# Designing a minibinder against a MarR-type protein

The target was a protein from Lactobacillaceae with a MarR-type helix-turn-helix domain, a fold common in bacterial transcription regulators. The sequence used may be just one domain of the protein.

Target sequence: MMTLSTNQELIQSFKDLVILYNQLEQTTLKFGTDTELHPAEIDTIDVIGKYPFSNLTSLANYQGVTRGTASKMIQRLEKKQMVIKQKAQNSDKELQITLTEKGKIARQKHQEYVFEIDKKIKSLYDPLPDEFLAQLLISVKQTKTLLKNIIQQRQ

The site was broad and mostly helical, mixing aromatic and aliphatic side chains with charged and polar ones. The binder was an 88-residue miniprotein that met it with three helices and a long loop between the first two.

Starting binder: SDDEDAKELYKLMSDFIDSKINSDPDDENLTGYSKSRKDRLRELKKLLENAYEQFKERLKKGDPNAFFSFAGAALIIFHLVIIIRFHN

Structure prediction before any mutation:
């Protein structure tokens, strides 16, 4: 077996990271439930948990989508047993959206996965010199600011 | 060579970002939700392209750290792809 150069060792490590991430992603798609959730679905579950008993109009506003688009998403989540629609007492007009117990599990597990992934990625950098980590953090913060500005300018 | 190695890393990371753009459904029910995420991933792909162009310029100038700097940028972009996939 030939010895890899330093560049080729880095490239192999990137290949391994991609493979490991894809494997990890597959194990997180269910968020502790029996049902796979798309990124947009788990994001909507998080919003509903943050603002319980909201109607479709409010949820649409929170996520910057039309009411019709939000209605379709809520139908998907209802079929997946993640949410329920409830009538406000003595009102025919406003359905309120809440998480089921399954939806609450998914939301909690999503928050745990985000925290766990952040910790695991950070631990990969712990052996590195503090100056390198500081420069990397500055670069990440600058990139996040750039992305936020681009997104805002395009709204 | 550093040129061939950088091209290999660029392709690997470009393909990875493309796979994440394509994994979000385009169906009618999710299109409005997916657009912002796909746009952010496309911007990361553009950042990768810019980093690769900077690598080529540094290589022409004889910079011995050109590949390492590109690999560092690729790692940051990899991390940001993960953030986009799992964070709001």
């Amino acid at each position: 077996m030939m010895t890899l150069s330093t560049n080729q060792e880095l490239i192999q490590s990137f290949k391994d990271l991609v493979i490991l991430y894809n494997q990890l992603e597959q194990t997180t798609l269910k968020f502790g439930t029996d049902t796979e959730l798309h990124p947009a679905e788990i994001d909507t579950i998080d919003v509903i948990g943050k603002y319980p008993f909201s109607n479709l109009t409010s949820l649409a506003n929170y996520q910057g989508v039309t009411r019709g688009t939000a209605s379709k998403m809520i139908q998907r989540l209802e079929k997946k047993q993640m949410v329920i629609k409830q009538k406000a007492q003595n009102s025919d007009k406003e359905l309120q959206i809440t998480l089921t117990e399954k939806g609450k599990i998914a939301r909690q597990k999503h928050q745990e996965y985000v925290f766990e992934i952040d910790k695991k990625i950070k631990s990969l950098y712990d052996p590195l010199p503090d100056e390198f980590l500081a420069q990397l953090l500055i670069s990440v913060k600058q990139t996040k600011t750039l992305l936020k500005n681009i997104i805002q300018q395009r709204q | 060579s550093d040129d061939e190695d950088a091209k290999e890393l660029y392709k690997l990371m470009s393909d990875f970002i493309d796979s994440k753009i394509n994994s979000d459904p385009d169906d009618e029910n999710l299109t409005g939700y997916s657009k912002s995420r796909k746009d952010r991933l496309r911007e990361l792909k553009k950042l990768l392209e810019n980093a690769y162009e900077q690598f080529k310029e540094r290589l022409k100038k004889g910079d011995p750290n050109a590949f390492f700097s590109f690999a560092g940028a690729a790692l940051i972009i990899f991390h940001l792809v993960i953030i986009i996939r799992f964070h709001n």

All structures here were computed, as was every verdict on whether a change helped, hurt or left binding alone; nothing was measured. At each step, a script made one or more substitutions in the binder, and the result was compared with the reference, the best design up to that point.

1. F78M/F86S made the binder less likely to bind, by the model. Both positions lay in its third helix. M78 kept the phenylalanine's contacts with target L17 and V18 and added F14 and Y21. F86 had rested against target Y21 and I117, whereas the small, polar serine reached only V114, and the pose shifted. Losing that ring was a plausible cause, though the substitutions were not separated.

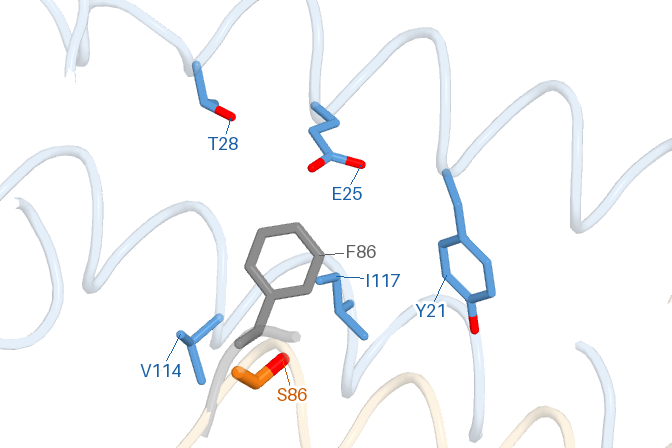
F86S near target Y21, E25, V114 and I117, with the old side chain in gray, the new one in orange and target residues in blue. Each close-up shows one of several predicted models, with close polar atoms joined by dashes; a bond that most other predictions lack is treated as absent in the text.

2. K20F, in the first helix, left the predicted chance of binding about the same. The lysine had lain against target Y21, hydrogen-bonded to N22 and formed a salt bridge with E25. Phenylalanine kept only the Y21 contact, and the binder moved, gaining some contacts and losing others. The reference was unchanged.

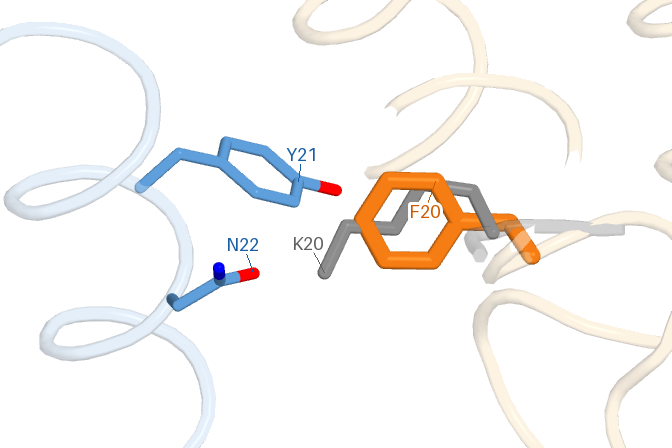
K20F beside target Y21 and N22, with the old binder laid onto the new pose.

3. With G32Y/S36R, the model rated binding more likely, and this design became the reference. In the long loop, glycine had only grazed target V65. Tyrosine lay against V65 and T69 and hydrogen-bonded to the backbone of G64. In the second helix, S36 had lacked a steady partner, while arginine reached the backbone of target Q63. Both longer side chains seemed to bridge gaps to the same target stretch, and either could have supplied the gain.

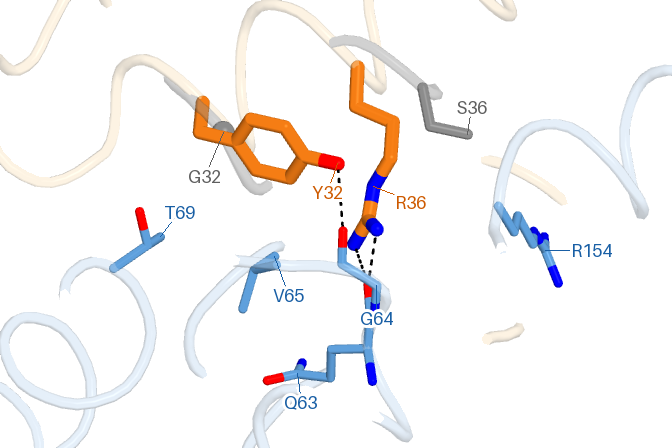
G32Y and S36R with target Q63, G64, V65 and T69.

4. L30E/R37D/R85I produced a design far less likely to bind, by the model, and was dropped. The loop leucine had nestled against target H38 and R76, but glutamate hardly reached H38. In the second helix, a salt bridge to target D43 gave way to two negative charges close together. In the third, isoleucine kept the contact with target Y21 but lost P39 and the salt bridge to E25. Removing positive charge from an acidic surface probably hurt, although the lost leucine may have mattered too.

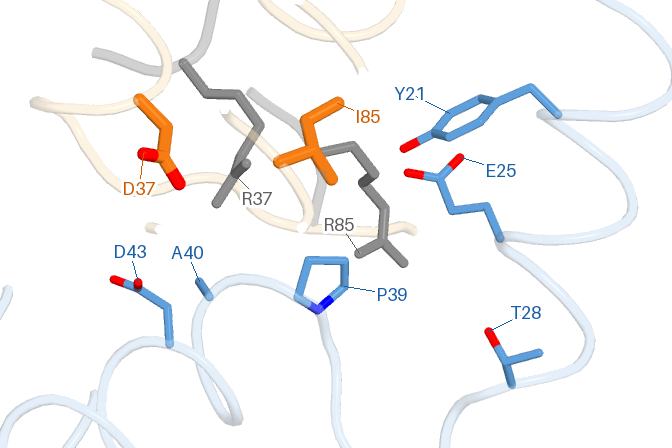
R85I and R37D near target Y21, E25, P39 and D43.

5. K20L made no real difference to predicted binding and was not kept. Like phenylalanine in step 2, leucine stayed against target Y21 and gave up the polar links to N22 and E25. Those links therefore looked dispensable, at least when a hydrophobic side chain still covered the tyrosine.

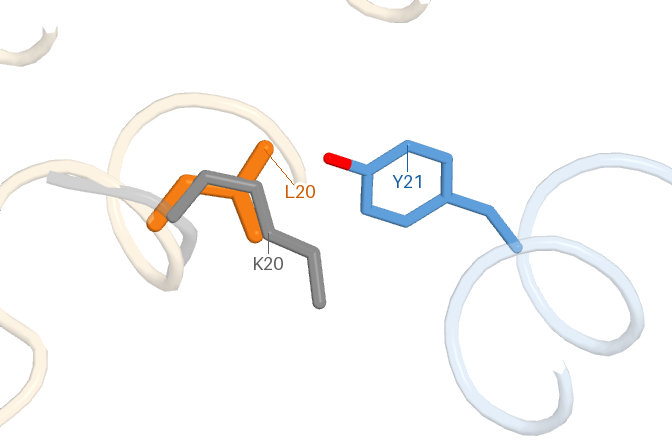
K20L beside target Y21, with the old binder laid onto the new pose.

6. After R58H, the binder was about as likely to bind as the reference, by the model. The arginine, in the second helix, had hydrogen-bonded to target Q135, and the shorter histidine found no lasting partner. That bond apparently contributed little. The reference stayed.

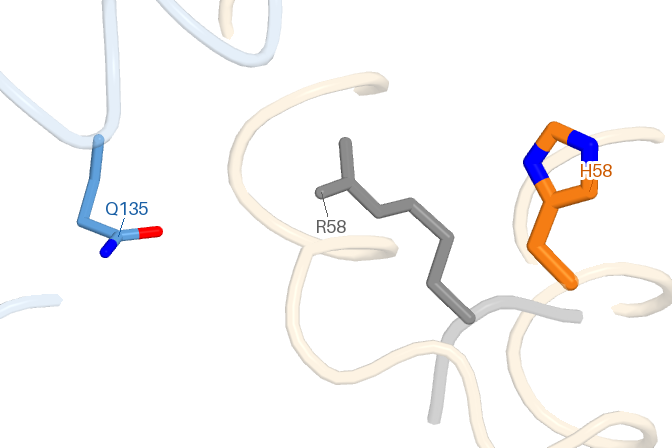
R58H with target Q135.

7. P25D neither raised nor lowered the modelled likelihood of binding appreciably. This loop proline had no consistent target contact in the reference, and aspartate added a hydrogen bond to target H38. Its benefit may have been offset by the cost of taking a charged group out of water. Proline was retained.

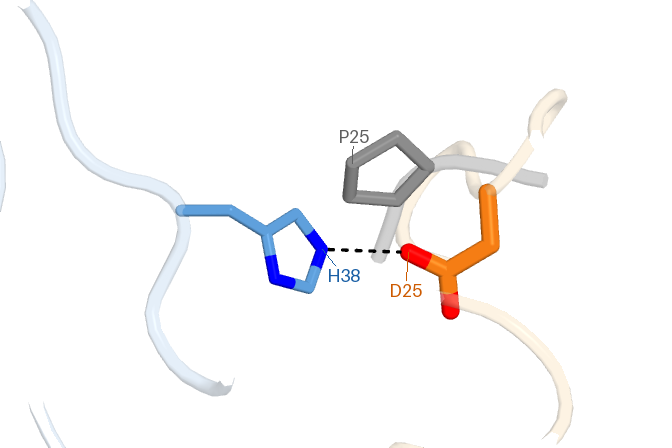
P25D with target H38.

8. E43A also left the prediction roughly level and was set aside. The glutamate, in the second helix, had no steady partner in the reference. Alanine just brushed target L147 and I150, and the binder's neighboring L44 gained a contact with L147. This small addition of nonpolar contact was evidently not enough to matter.

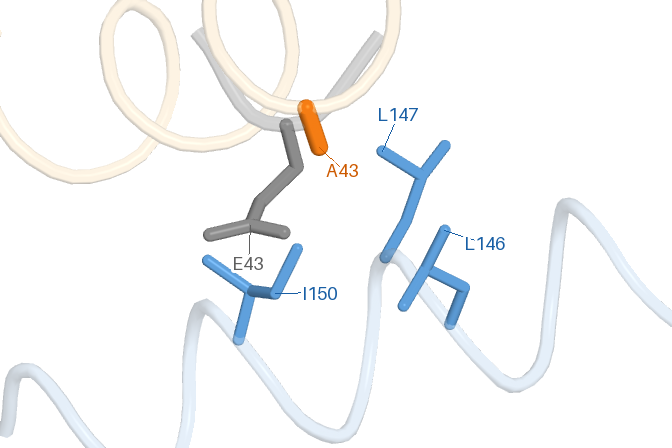
E43A near target L146, L147 and I150.

9. D5M/E8W lowered the likelihood of binding, by the model, and was discarded. In the first helix, D5 had hydrogen-bonded to target N7 and Q8, while E8 had bonded to Q8 and formed a salt bridge with K15. Methionine lay along target L4, N7, Q8 and I11, and tryptophan against K15, but the polar links were gone. This largely polar patch seemed to suit the acidic pair better than hydrophobic bulk.

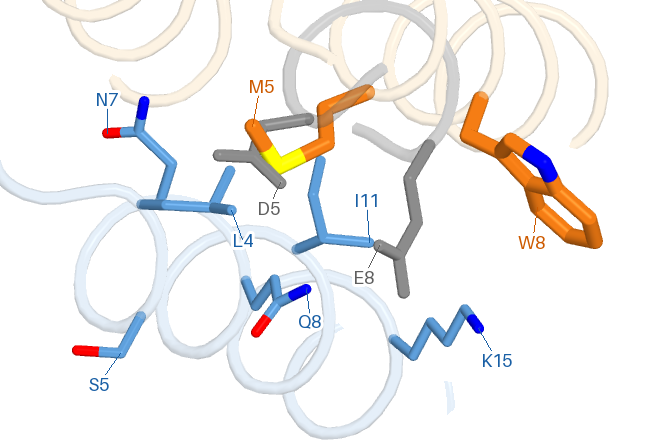
D5M and E8W along target L4, N7, Q8, I11 and K15.

10. K46I/A71V/A74L was more likely to bind, by the model, and took over as the reference. In the third helix, valine settled against target L10 and F14, which alanine had scarcely reached, and L74 maintained the contact with F14. In the second helix, isoleucine lightly touched target I150, where lysine had no regular partner. The pose shifted, and binder L9 and L12 gained contacts with target I11 and V18. Better filling of the hydrophobic surface around F14 was a reasonable explanation, but no substitution was tested alone.

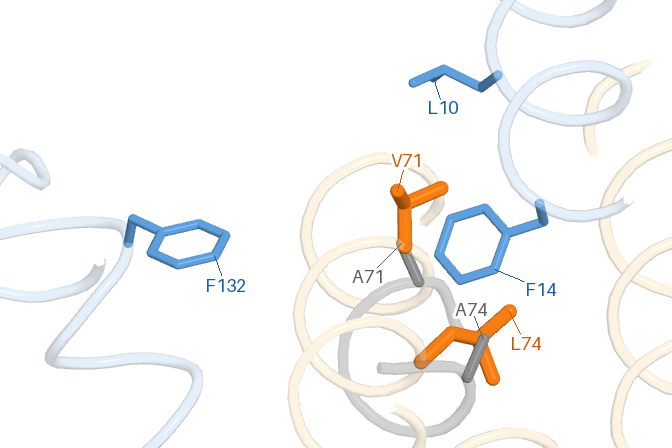
A71V and A74L with target L10, F14 and F132.

11. Y33N/F78Y left the binder far less likely to bind, according to the model. The loop tyrosine had hydrogen-bonded to target Y21 and E25, while the shorter asparagine only skimmed D43. Y78 kept the contacts with target L17 and Y21 and added a hydrogen bond to the L17 backbone. The pose moved, and binder L30 and Y32 lost contacts. The loop may have lost an anchor, though a hydroxyl in the nonpolar patch at position 78 could also have been costly. Neither change was kept.

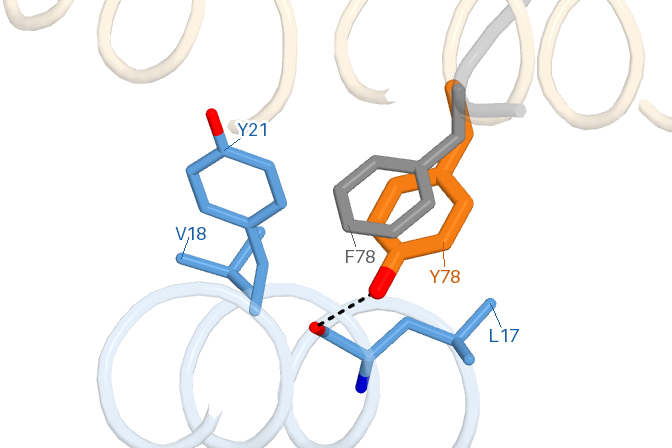
F78Y with target L17, V18 and Y21.

12. Binding became less likely, by the model, with R58T/L74S/L75G, so the reference held. The direct contacts explained little: position 58 had no steady partner before or after, S74 still met target F14, and G75 grazed F14 and Y125 as leucine had. Binder L9 and L12 did lose their contacts with target I11 and V18. Replacing two leucines with serine and helix-weakening glycine may have loosened the third helix and its surroundings.

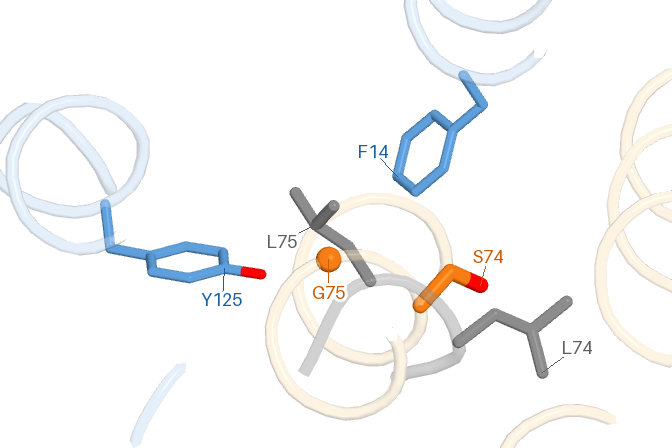
L74S and L75G near target F14 and Y125.

13. F86N on its own reduced the predicted chance of binding and was rejected. In the reference, the ring sat among target L24, Y113, V114 and I117. Asparagine hydrogen-bonded to Y21 and Y113 but lost the three aliphatic partners. The pose shifted, and binder Y33 lost its bonds to target Y21 and E25. New hydrogen bonds apparently could not replace a large hydrophobic group in this pocket, in keeping with step 1.

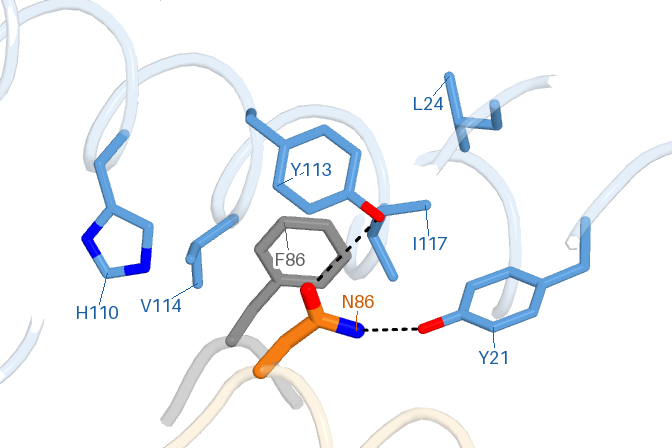
F86N among target Y21, L24, Y113, V114 and I117.

14. The model judged V81W/F86V less likely to bind than the reference, which remained in place. Tryptophan, in the third helix, added a hydrogen bond to the existing contact with target Y21. V86 still touched target Y113, V114 and I117 and made a backbone hydrogen bond to H110, but no longer reached L24. Binder Y33 again lost its hydrogen bonds. Valine may have underfilled the pocket, or tryptophan may have crowded the space around Y21.

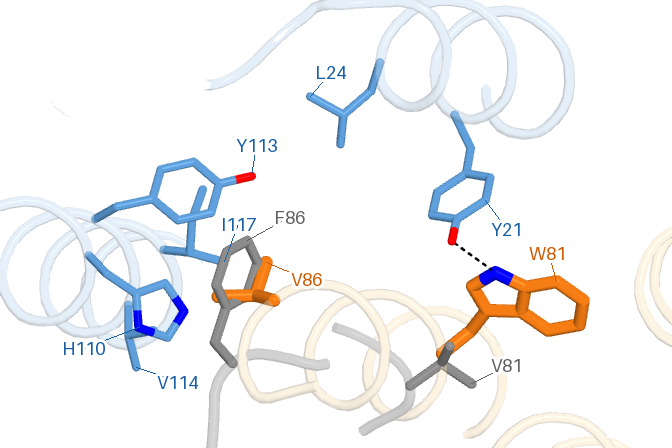
F86V and V81W with target Y21, L24, Y113, V114 and I117.

15. Y32G/V71A, which restored two starting residues, was less likely to bind, by the model, and was not adopted. Tyrosine had covered target A40, V65 and M73, whereas glycine made only glancing contact with V65 and T69. Alanine drew back from target L10 and F14, and the pose shifted. This suggested that at least one of the two larger residues had contributed to the earlier gains, without showing which.

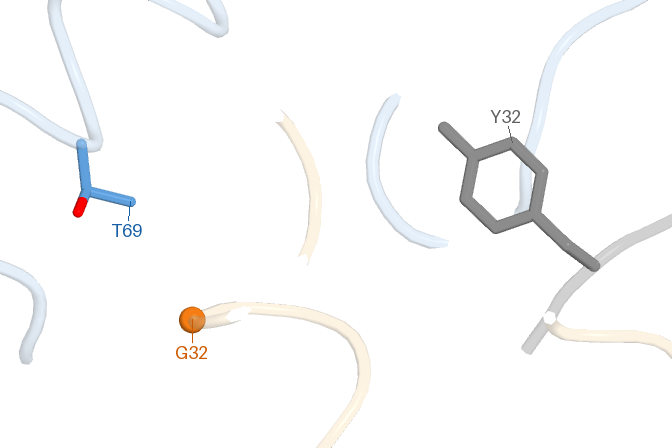
Y32G near target T69, with the old binder laid onto the new pose.

16. R37K made the design far more likely to bind, by the model, and it became the reference. Both arginine and lysine formed a salt bridge with target D43 from the second helix. Elsewhere, binder N29 gained a hydrogen bond to target Q26 and binder D5 regained one to Q8, while binder E43 lost a contact with target L147. Lysine's smaller charged group may have let the nearby loop settle differently, but the contacts did not account for so large an effect.

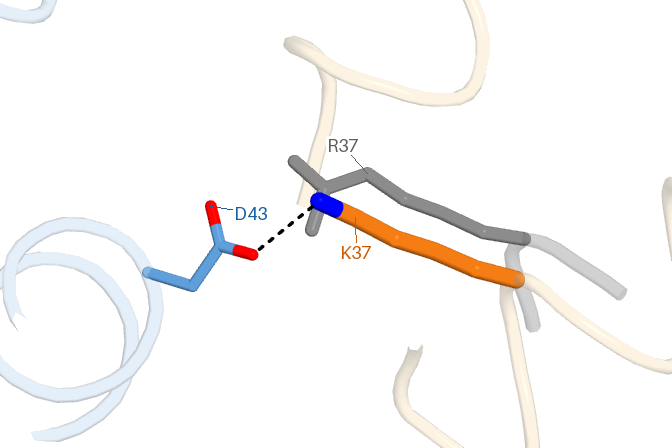
R37K with target D43.

17. With D2G/L74V, the modelled likelihood of binding hardly moved, and the reference was kept. Glycine gave up the first helix's hydrogen bond from position 2 to target N7, and valine met target F14 as leucine had. Neither that bond nor the full length of leucine appeared essential.

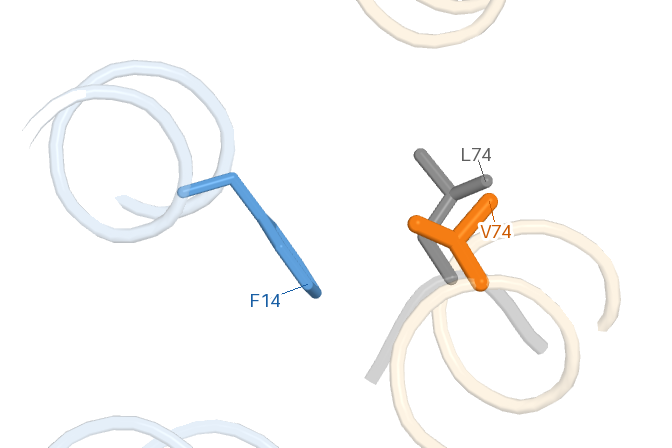
L74V with target F14.

The best design overall came from step 16 and carried G32Y/S36R/R37K/K46I/A71V/A74L. By the model, it was far more likely to bind than the starting design, and its interface was predicted with confidence.

Final binder: SDDEDAKELYKLMSDFIDSKINSDPDDENLTYYSKRKKDRLRELKILLENAYEQFKERLKKGDPNAFFSFVGALLIIFHLVIIIRFHN

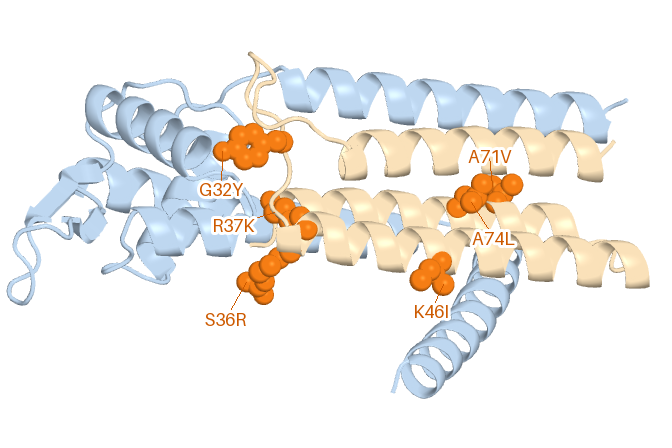
The whole final complex, with the target in pale blue, the binder in pale orange and side chains that differ from the start as orange spheres.

For this target, the predictions favored hydrophobic cover along its L10, F14, L17, V18 and Y21, supplied by binder L9, L12, F16, V71, L74 and F78. Position 74 appeared to accept valine as well as leucine. Phenylalanine was preferred at binder position 86, against target Y113, V114 and I117, and every design with a smaller residue there fared worse. In the loop, the favored design had tyrosines at 32 and 33, the first against target A40 and M73 and the second hydrogen-bonded to Y21 and E25, with L30 against H38 and R76.

The predictions also favored matching the target's charges: lysine, clearly ahead of arginine, at binder position 37 opposite target D43, binder R85 near target E25 and D43, and acidic residues at binder positions 5 and 8 facing target N7, Q8 and K15. Binder positions 2, 20, 25, 43 and 58 tolerated the replacements tried. Designs scored worse when they put negative charge beside target D43, swapped the first helix's acidic pair for hydrophobic residues, or replaced large nonpolar side chains with small or polar ones, though most of that evidence came from combined substitutions.